# Shaping a minibinder for a Paracoccus phage tail protein

A tryptophan offers its broad ring from a strand of the target, a phage tail protein from Paracoccus, in a site it shares with several arginines. Our binder is a helical miniprotein of 70 residues. All structures and outcomes here are computed, with each effect judged by a prediction model's scoring of the interface and nothing measured in a laboratory.

Target sequence: MTPSQKPQDGGAAPKTLDQLTAADTAWYSSNDEEVWSGGPYETRKEAEQEAKASEHRLIMQATKWPIRVSRFFDQADFIERAEESLYDIANEDGDPILDFTPEVNLDLQARVRAAIDEWQVAHQLSPVAWRFDTSGDVEIAAWAKSEGSQP

Starting binder: MSEAYRKFRELIKHIDDLDLGKYYPETEELLEELKKLLEEKGDEIGLKFYELYKADYEKVKKKYDERAAR

The predicted pose of the binder on its target:
């Protein structure tokens, strides 16, 4: 009797925010130094195998830096947008309606950013930009070298 | 808008950009100036926010330095 169908529910703990935003170094493959559609691969060996399967002639090790989404919340931007929506009922002299103290605004900043961090952790989000943060040398994949032809 | 608040806004931008790989060397001076300003005014609530952002900066700077060493 084999227990091969048992689920591994608790096999890996959810990543912390620090882990979700840690640098991610991997191998990539392509036929174009500008667009790296192959990958990420964990090892050079995997990259060589997958490059052959995909007929990608180039491989490269590169690092991506996942984005911490809360960095993009700014309470002043939020208040400004809200003031724009309040335009039709604004004070006659043009004074802002949402005119709070600096300490209240900084508290808003901290609270909202904490909530966004919790959301990023809750959904295990590690968004990355298109561009690599750092990249190694572009290499010719082994299968492409062994063909010996350069037409 | 108060001078301290403007410096907080600038500091937060510097930390955010640092977490995206853009380091402003002026950030160290900004931290020193902000602390002195808040101490001169006796702004104890402001100093608590200062310590919060200083700690954030140090964490992000460590990440940046490790990244730059690669």
């Amino acid at each position: 009797m084999t227990p091969s169908q048992k689920p591994q529910d608790g096999g890996a703990a959810p990543k912390t925010l620090d882990q979700l935003t840690a640098a991610d170094t991997a191998w990539y493959s392509s036929n174009d130094e500008e667009v790296w559609s192959g990958g990420p691969y964990e090892t050079r060996k995997e990259a060589e195998q997958e490059a052959k399967a995909s007929e990608h002639r180039l491989i490269m090790q590169a690092t991506k830096w996942p984005i911490r989404v809360s960095r993009f919340f700014d309470q002043a931007d939020f208040i400004e947008r809200a003031e724009e929506s309040l335009y039709d009922i604004a004070n006659e002299d043009g004074d802002p309606i949402l005119d709070f103290t600096p300490e209240v605004n900084l508290d808003l900043q901290a609270r909202v950013r904490a909530a966004i961090d919790e959301w990023q952790v809750a959904h295990q989000l590690s968004p990355v930009a298109w561009r690599f943060d750092t990249s190694g040398d572009v290499e010719i994949a082994a299968w492409a070298k062994s063909e010996g032809s350069q037409p | 808008m108060s001078e301290a608040y403007r410096k907080f806004r600038e500091l937060i931008k510097h930390i955010d950009d640092l977490d995206l790989g853009k380091y402003y060397p002026e950030t160290e001076e900004l931290l020193e100036e902000l602390k002195k300003l808040l101490e001169e005014k006796g702004d104890e609530i402001g100093l608590k926010f200062y310590e919060l952002y200083k700690a954030d900066y140090e964490k992000v700077k460590k990440k940046y330095d490790e990244r730059a060493a690669r």

Every mutation is made in the binder. Each variant is built on the best design so far, called the template, and compared with it.

## Variant 1

Q: Asp19, in helix 1, lies against target Arg71 and forms a salt bridge with it. What does Asp19 to Glu do?

A: The calculation disfavors it. Glu19 keeps both interactions, so the contacts do not explain the drop.

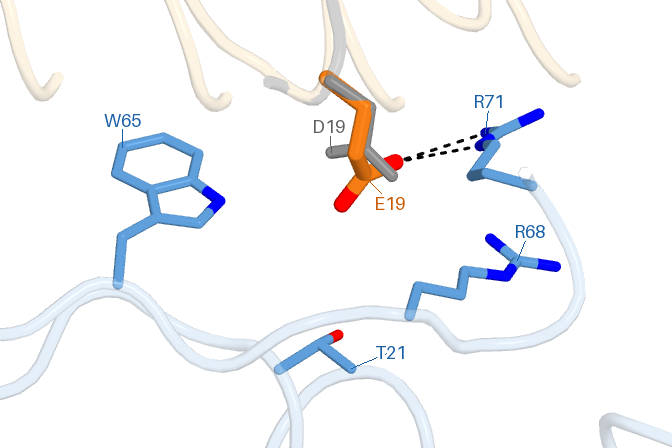
Asp19 to Glu, with the old side chain gray, the new one orange, and target Thr21, Trp65, Arg68 and Arg71 blue. Only one of the repeated predictions is pictured each time, with dashes for its possible hydrogen bonds; the description keeps to bonds found in a majority of the models.

## Variant 2

Q: Tyr5, in helix 1, hydrogen-bonds to target Gln75 and rests on Pro102, Asn105 and Leu106. What if Tyr5 to Val accompanies Asp19 to Tyr, which replaces a partner of target Arg71?

A: The modelled interface deteriorates sharply, and no reliable pose emerges. Losing either the ring or the charge could be responsible.

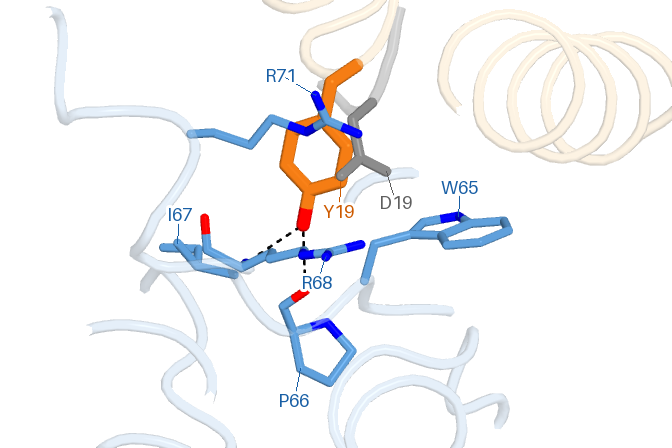
Asp19 to Tyr, with target Trp65, Pro66, Ile67, Arg68 and Arg71.

## Variant 3

Q: Asp16, in helix 1, forms salt bridges with target Arg71 and Arg113. How does Asp16 to Glu fare?

A: It is inferior by the score. Glu16 touches target Arg71 and Phe72 but loses both bridges, although binder Lys13 gains bridges to target Asp74 and Asp77. The extra methylene probably misplaces the charge.

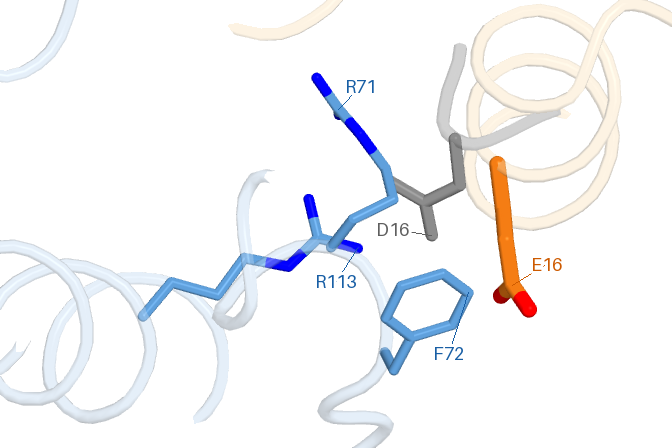
Asp16 to Glu, with target Arg71, Phe72 and Arg113.

## Variant 4

Q: Leu18, in helix 1, has no lasting contact with the target. What follows from Leu18 to Pro?

A: The variant is far less likely to bind, by the model, which cannot place it with confidence. Proline lacks the backbone hydrogen a helix needs, and may distort the stretch carrying binder Asp16 and Asp19.

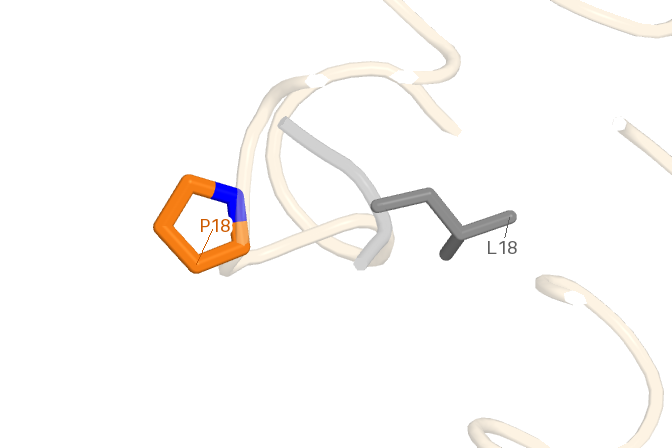
Leu18 to Pro, overlaid on the template's pose.

## Variant 5

Q: Neither Lys7 in helix 1 nor Leu52 in helix 3 consistently touches the target. What about Lys7 to Leu with Leu52 to Met?

A: The modelled interface improves, and both mutations enter the template. Met52 reaches target Ala110, while Leu7 remains uninvolved. Methionine's longer, flexible chain may fill space over the small alanine, though neither mutation is tested alone.

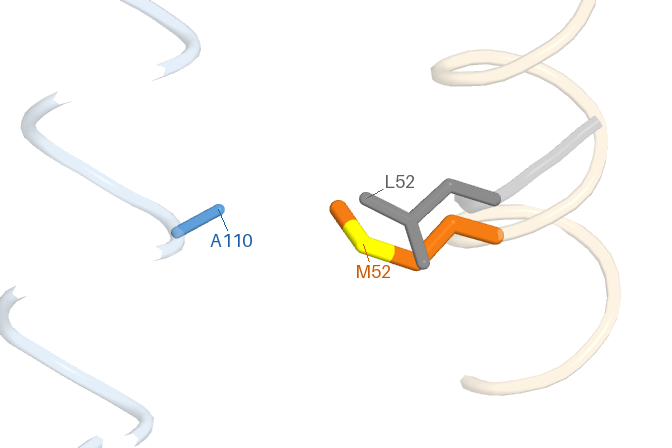
Leu52 to Met, with target Ala110.

## Variant 6

Q: In helix 3, Lys59 pairs with target Asp18, while Lys63 hydrogen-bonds to the backbone of target Thr21 and lies on Trp65. What do Lys59 to Arg and Lys63 to Phe bring?

A: The pair is strongly disfavored by the calculation. Arg59 keeps the salt bridge but sits near target Arg68 and Arg71, and Phe63 finds no steady partner. Charge repulsion and lost contacts may both contribute.

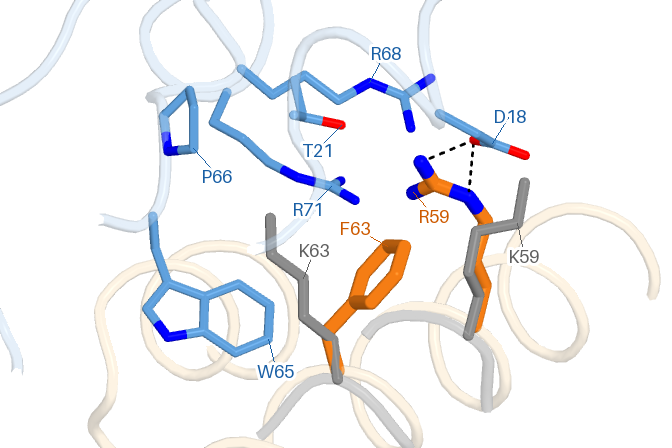
Lys59 to Arg and Lys63 to Phe, with target Asp18, Thr21, Trp65, Arg68 and Arg71.

## Variant 7

Q: What happens with Lys63 to Leu alone, at the position touching target Thr21 and Trp65?

A: By the score, it is inferior. Leu63 holds neither contact, and binder Lys59 ends up near the positive target Arg68. Lysine seems useful for combining a chain that lies on the ring with a tip that donates a hydrogen bond.

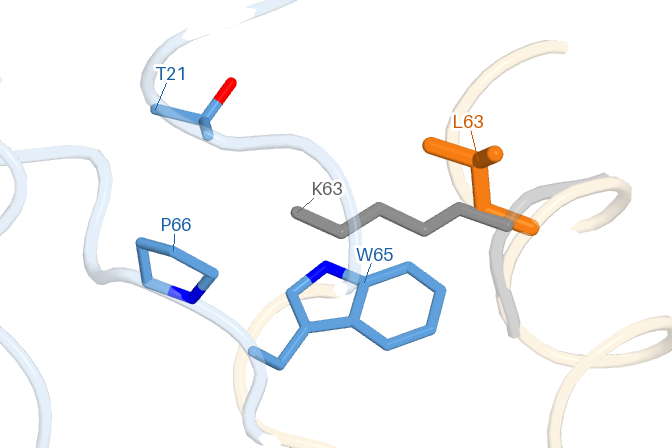
Lys63 to Leu, with target Thr21, Trp65 and Pro66.

## Variant 8

Q: Arg67, late in helix 3, touches target Trp65 and Thr134 and forms a salt bridge with Asp133. How does Arg67 to His compare?

A: The calculation favors it, and His67 joins the template. It settles against target Ala23 and Asp24, hydrogen-bonds to Thr25, and makes a backbone hydrogen bond with target Thr63. Binder Asp19 gains backbone and side-chain hydrogen bonds to target Trp65, and binder Lys63 reaches target Ala23. The compact polar ring probably seats this end more closely, outweighing the lost salt bridge.

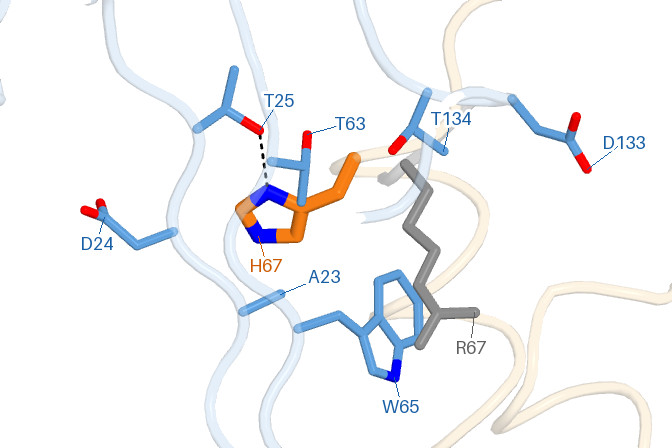
Arg67 to His, with target Ala23, Asp24, Thr25, Thr63, Trp65 and Asp133.

## Variant 9

Q: Phe49, in helix 3, covers target Leu106 and Asp107. What is the effect of Phe49 to Ile?

A: Binding becomes less likely, by the model. Ile49 only grazes target Leu106, suggesting that a hydrophobic side chain here also needs the ring's reach.

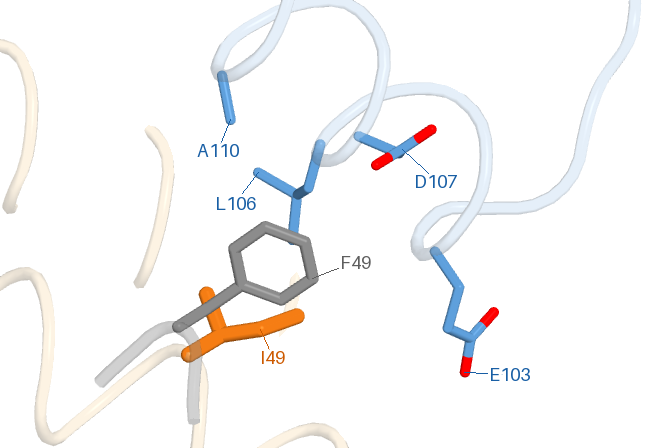
Phe49 to Ile, with target Glu103, Leu106, Asp107 and Ala110.

## Variant 10

Q: Gly21, in the loop after helix 1, hydrogen-bonds through its backbone to target Arg131. What does Gly21 to Phe do?

A: It is far inferior by the score, and its placement is uncertain. The loop may need glycine's backbone freedom, or simply lack room for a ring.

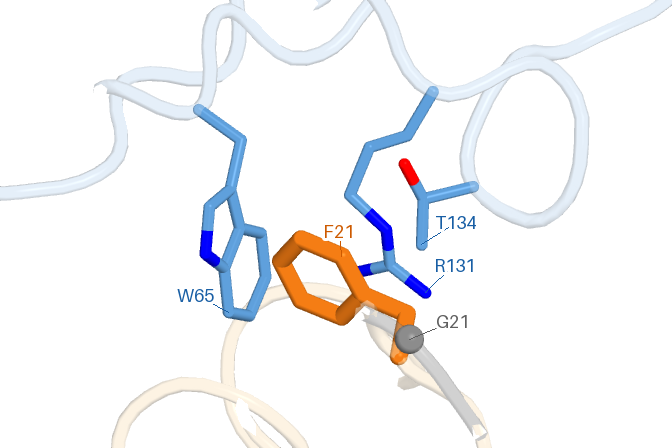
Gly21 to Phe, overlaid on the template's pose, with target Trp65, Arg131 and Thr134.

## Variant 11

Q: Ala69, in the binder's tail, touches target Thr134. How does Ala69 to Ile fare?

A: The score is essentially unchanged, so the template stays. Ile69 spreads over target Thr25, Gln61, Ala62, Ser135 and Gly136. Binder Tyr64 meets target Trp65, while binder His67 leaves target Asp24. Broader contact need not mean a better prediction.

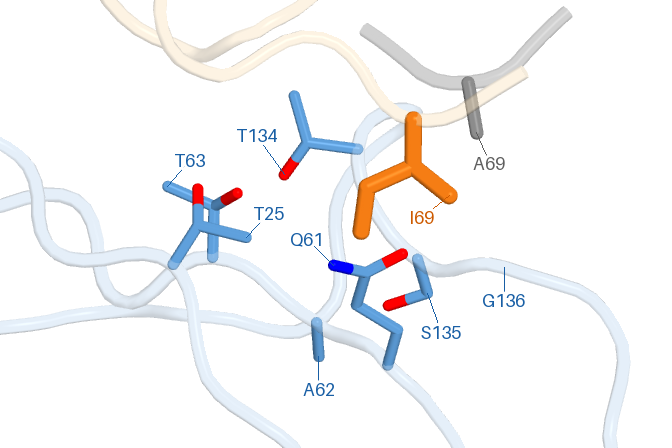
Ala69 to Ile, with target Thr25, Gln61, Ala62, Thr134, Ser135 and Gly136.

## Variant 12

Q: In helix 1, Phe8 rests on target Leu106, and Asp16 bridges target Arg71 and Arg113. What about Phe8 to Leu with Asp16 to Glu?

A: The modelled interface deteriorates greatly. Leu8 hardly reaches target Leu106, Glu16 again loses both bridges, and binder Asp56 loses its bridge to target Arg68. The drop exceeds that for Glu16 alone, hinting that the ring matters, although the template has since changed.

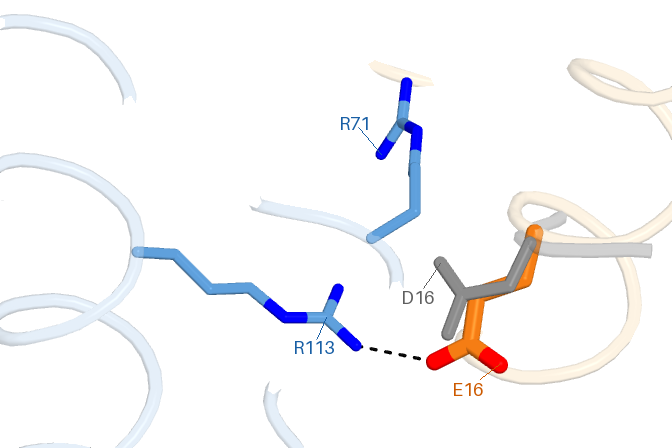
Asp16 to Glu, with target Arg71 and Arg113.

## Variant 13

Q: Asp16 pairs with target arginines, and Lys63 now contacts target Thr21, Ala23 and Trp65. What comes of Asp16 to Gln with Lys63 to Leu?

A: The calculation disfavors this heavily. Neutral Gln16 touches target Arg71 but cannot form salt bridges, Leu63 disengages, and binder Asp19 loses its hydrogen bonds to target Trp65. Gains elsewhere, including a bridge from binder Asp56 to target Arg113, apparently cannot compensate.

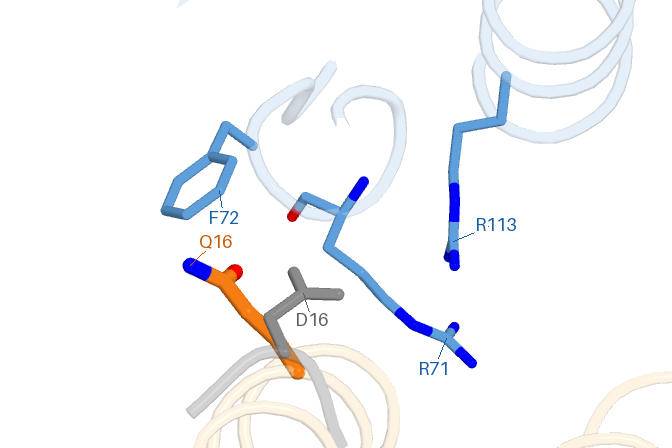
Asp16 to Gln, with target Arg71, Phe72 and Arg113.

## Variant 14

Q: Ile12, in helix 1, brushes target Leu106, Gln109 and Arg113. What if Ile12 to Ser joins Ala69 to Ile, beside target Thr134?

A: The modelled interface holds level, and neither mutation is kept. Ser12 still skims target Gln109 and Arg113, and Ile69 again widens the tail's contact. Since Ile69 alone is neutral, position 12 seems to contribute little.

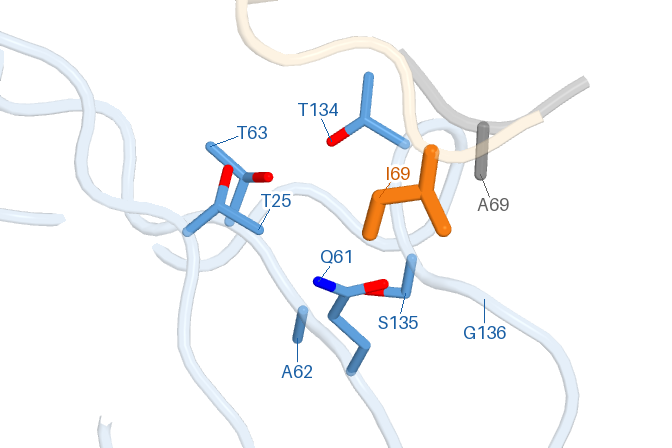
Ala69 to Ile, with target Thr25, Gln61, Ala62, Thr134 and Ser135.

## Variant 15

Q: Asp56, in helix 3, forms salt bridges with target Arg68 and Arg71. How does Asp56 to Phe compare?

A: By the model, it is much less likely to bind. Phe56 leans on target Arg68, but both bridges vanish. Binder Asp19 picks up that arginine while losing a hydrogen bond to target Trp65. This positive patch probably needs a countercharge more than a ring.

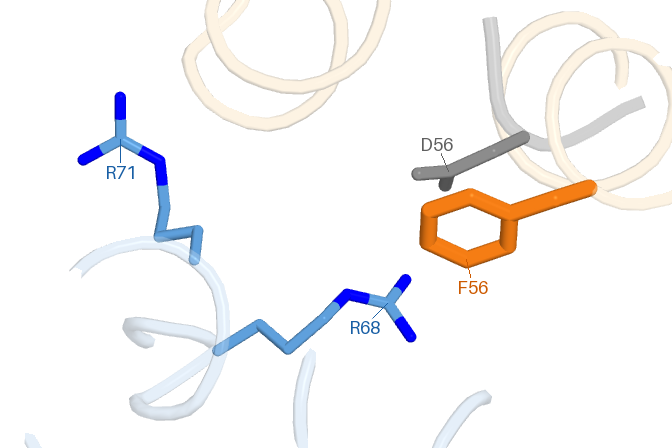
Asp56 to Phe, with target Arg68 and Arg71.

## Variant 16

Q: Phe49 sits on target Leu106 and Asp107, and Lys63 meets target Thr21, Ala23 and Trp65. What do Phe49 to Tyr and Lys63 to Arg do together?

A: The result is far inferior by the score. Tyr49 keeps its packing and adds a hydrogen bond to target Asp107, while Arg63 retains target Thr21 and Trp65 but loses Ala23. Binder His67 slips off target Ala23 and Asp24, and binder Asp19 loses a hydrogen bond to target Trp65. The bulkier arginine may unsettle this region, though tyrosine could share the blame.

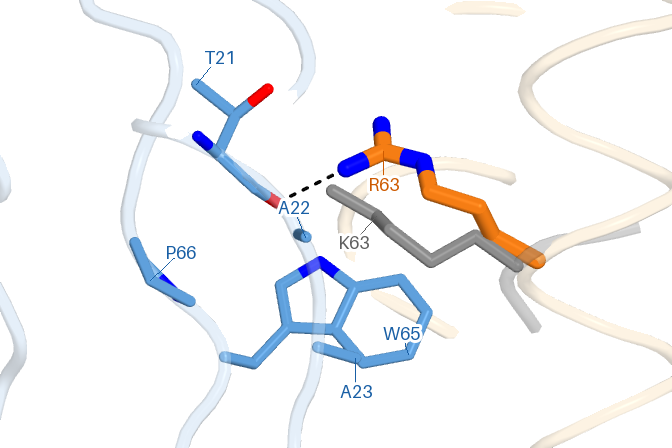
Lys63 to Arg, with target Thr21, Ala22, Ala23, Trp65 and Pro66.

## Variant 17

Q: Met1, at the binder's tip, has no regular target partner. What about Met1 to Leu with Lys63 to Phe, beside target Thr21, Ala23 and Trp65?

A: The calculation strongly disfavors the pair. Phe63 lies against target Ala23, Trp65 and Pro66, but cannot hydrogen-bond to Thr21. Binder Asp19 and Asp56 also lose polar contacts. As Leu1 stays uninvolved, position 63 is the likelier cause, though it is not isolated.

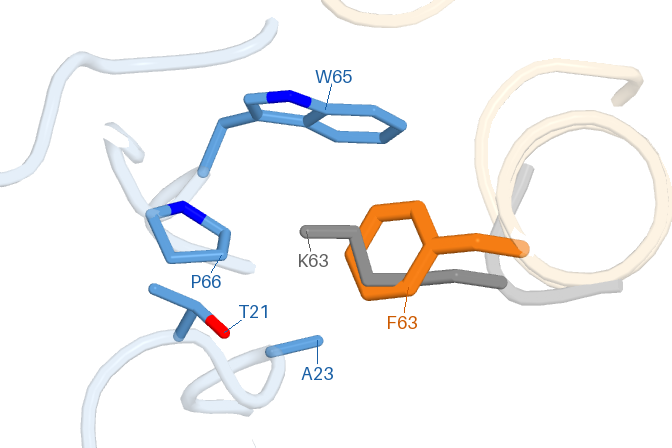
Lys63 to Phe, with target Thr21, Ala23, Trp65 and Pro66.

## Variant 18

Q: Val60, in helix 3, lightly touches target Arg71, and Ala69 meets target Thr134. What follows from Val60 to Ile with Ala69 to Ile?

A: The calculation has no clear preference, and the template stands. Ile60 remains at the fringe of target Arg71, and Ile69 packs much as before. Position 60 appears to tolerate the extra carbon without profiting from it.

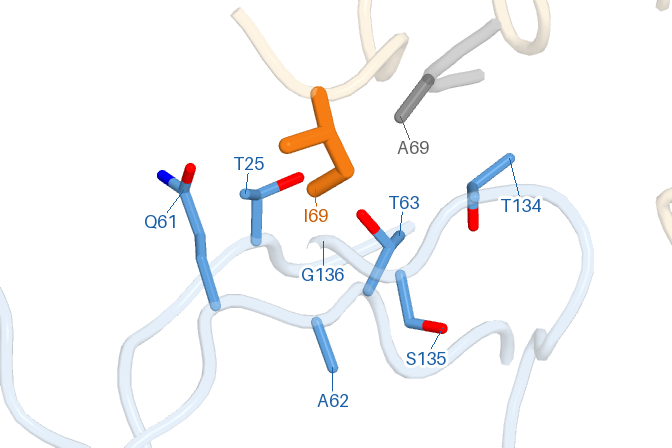
Ala69 to Ile, with target Thr25, Gln61, Ala62, Thr134 and Ser135.

## Variant 19

Q: Arg9, in helix 1, just reaches target Ala76, while Lys63 contacts target Thr21, Ala23 and Trp65. How do Arg9 to Met and Lys63 to Arg fare?

A: The modelled interface deteriorates severely. Met9 brushes target Asp74, Gln75 and Leu106, while Arg63 gives up lysine's contacts and approaches the like-charged target Arg71. Binder Asp19 loses its hydrogen bonds to target Trp65, and binder Asp56 its bridge to target Arg68. Arg63 is again a suspect, but is never tested alone.

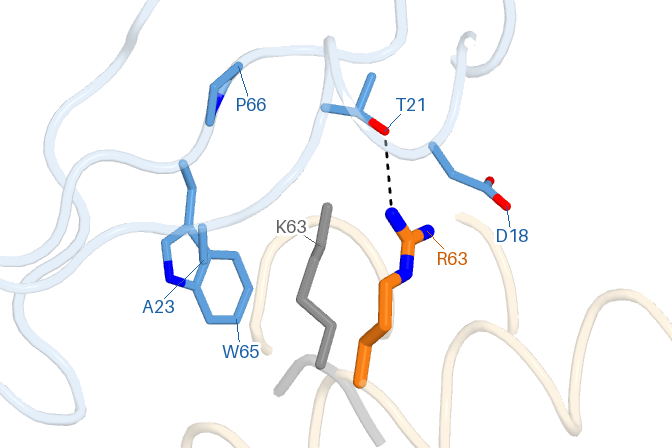
Lys63 to Arg, with target Asp18, Thr21, Ala23, Trp65 and Pro66.

## What this target wants

The best design is variant 8, which carries Lys7 to Leu, Leu52 to Met and Arg67 to His. It is far superior to the start by the score, and its interface is confidently predicted.

Final binder: MSEAYRLFRELIKHIDDLDLGKYYPETEELLEELKKLLEEKGDEIGLKFYEMYKADYEKVKKKYDEHAAR

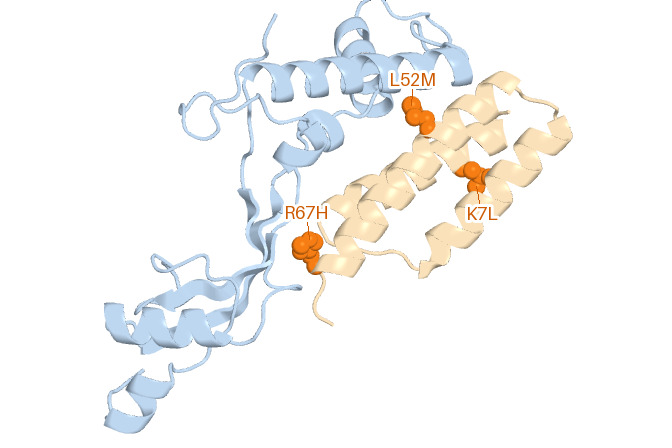
The final complex, with the target pale blue, the binder pale orange, and side chains that differ from the start as orange spheres.

The predictions favor aspartates at binder positions 16, 19 and 56, gathered around target Arg71 and reaching Arg68 and Arg113. Length counts alongside charge, since glutamate is disfavored at both 16 and 19. Around target Leu106, they favor the binder's aromatic Phe49 and, on evidence from paired mutations, Tyr5 and Phe8. Binder Met52 may help by covering target Ala110.

Near target Trp65, the preferred binder residues combine packing with hydrogen bonding: lysine at 63 and histidine at 67. Every variant replacing Lys63 scores worse, even with arginine. By contrast, the mutations tried at binder positions 12, 60 and 69 make little difference.

The predictions argue against proline within helix 1, bulk at Gly21, smaller replacements for the rings facing target Leu106, and neutral replacements for the acids facing the target's arginines.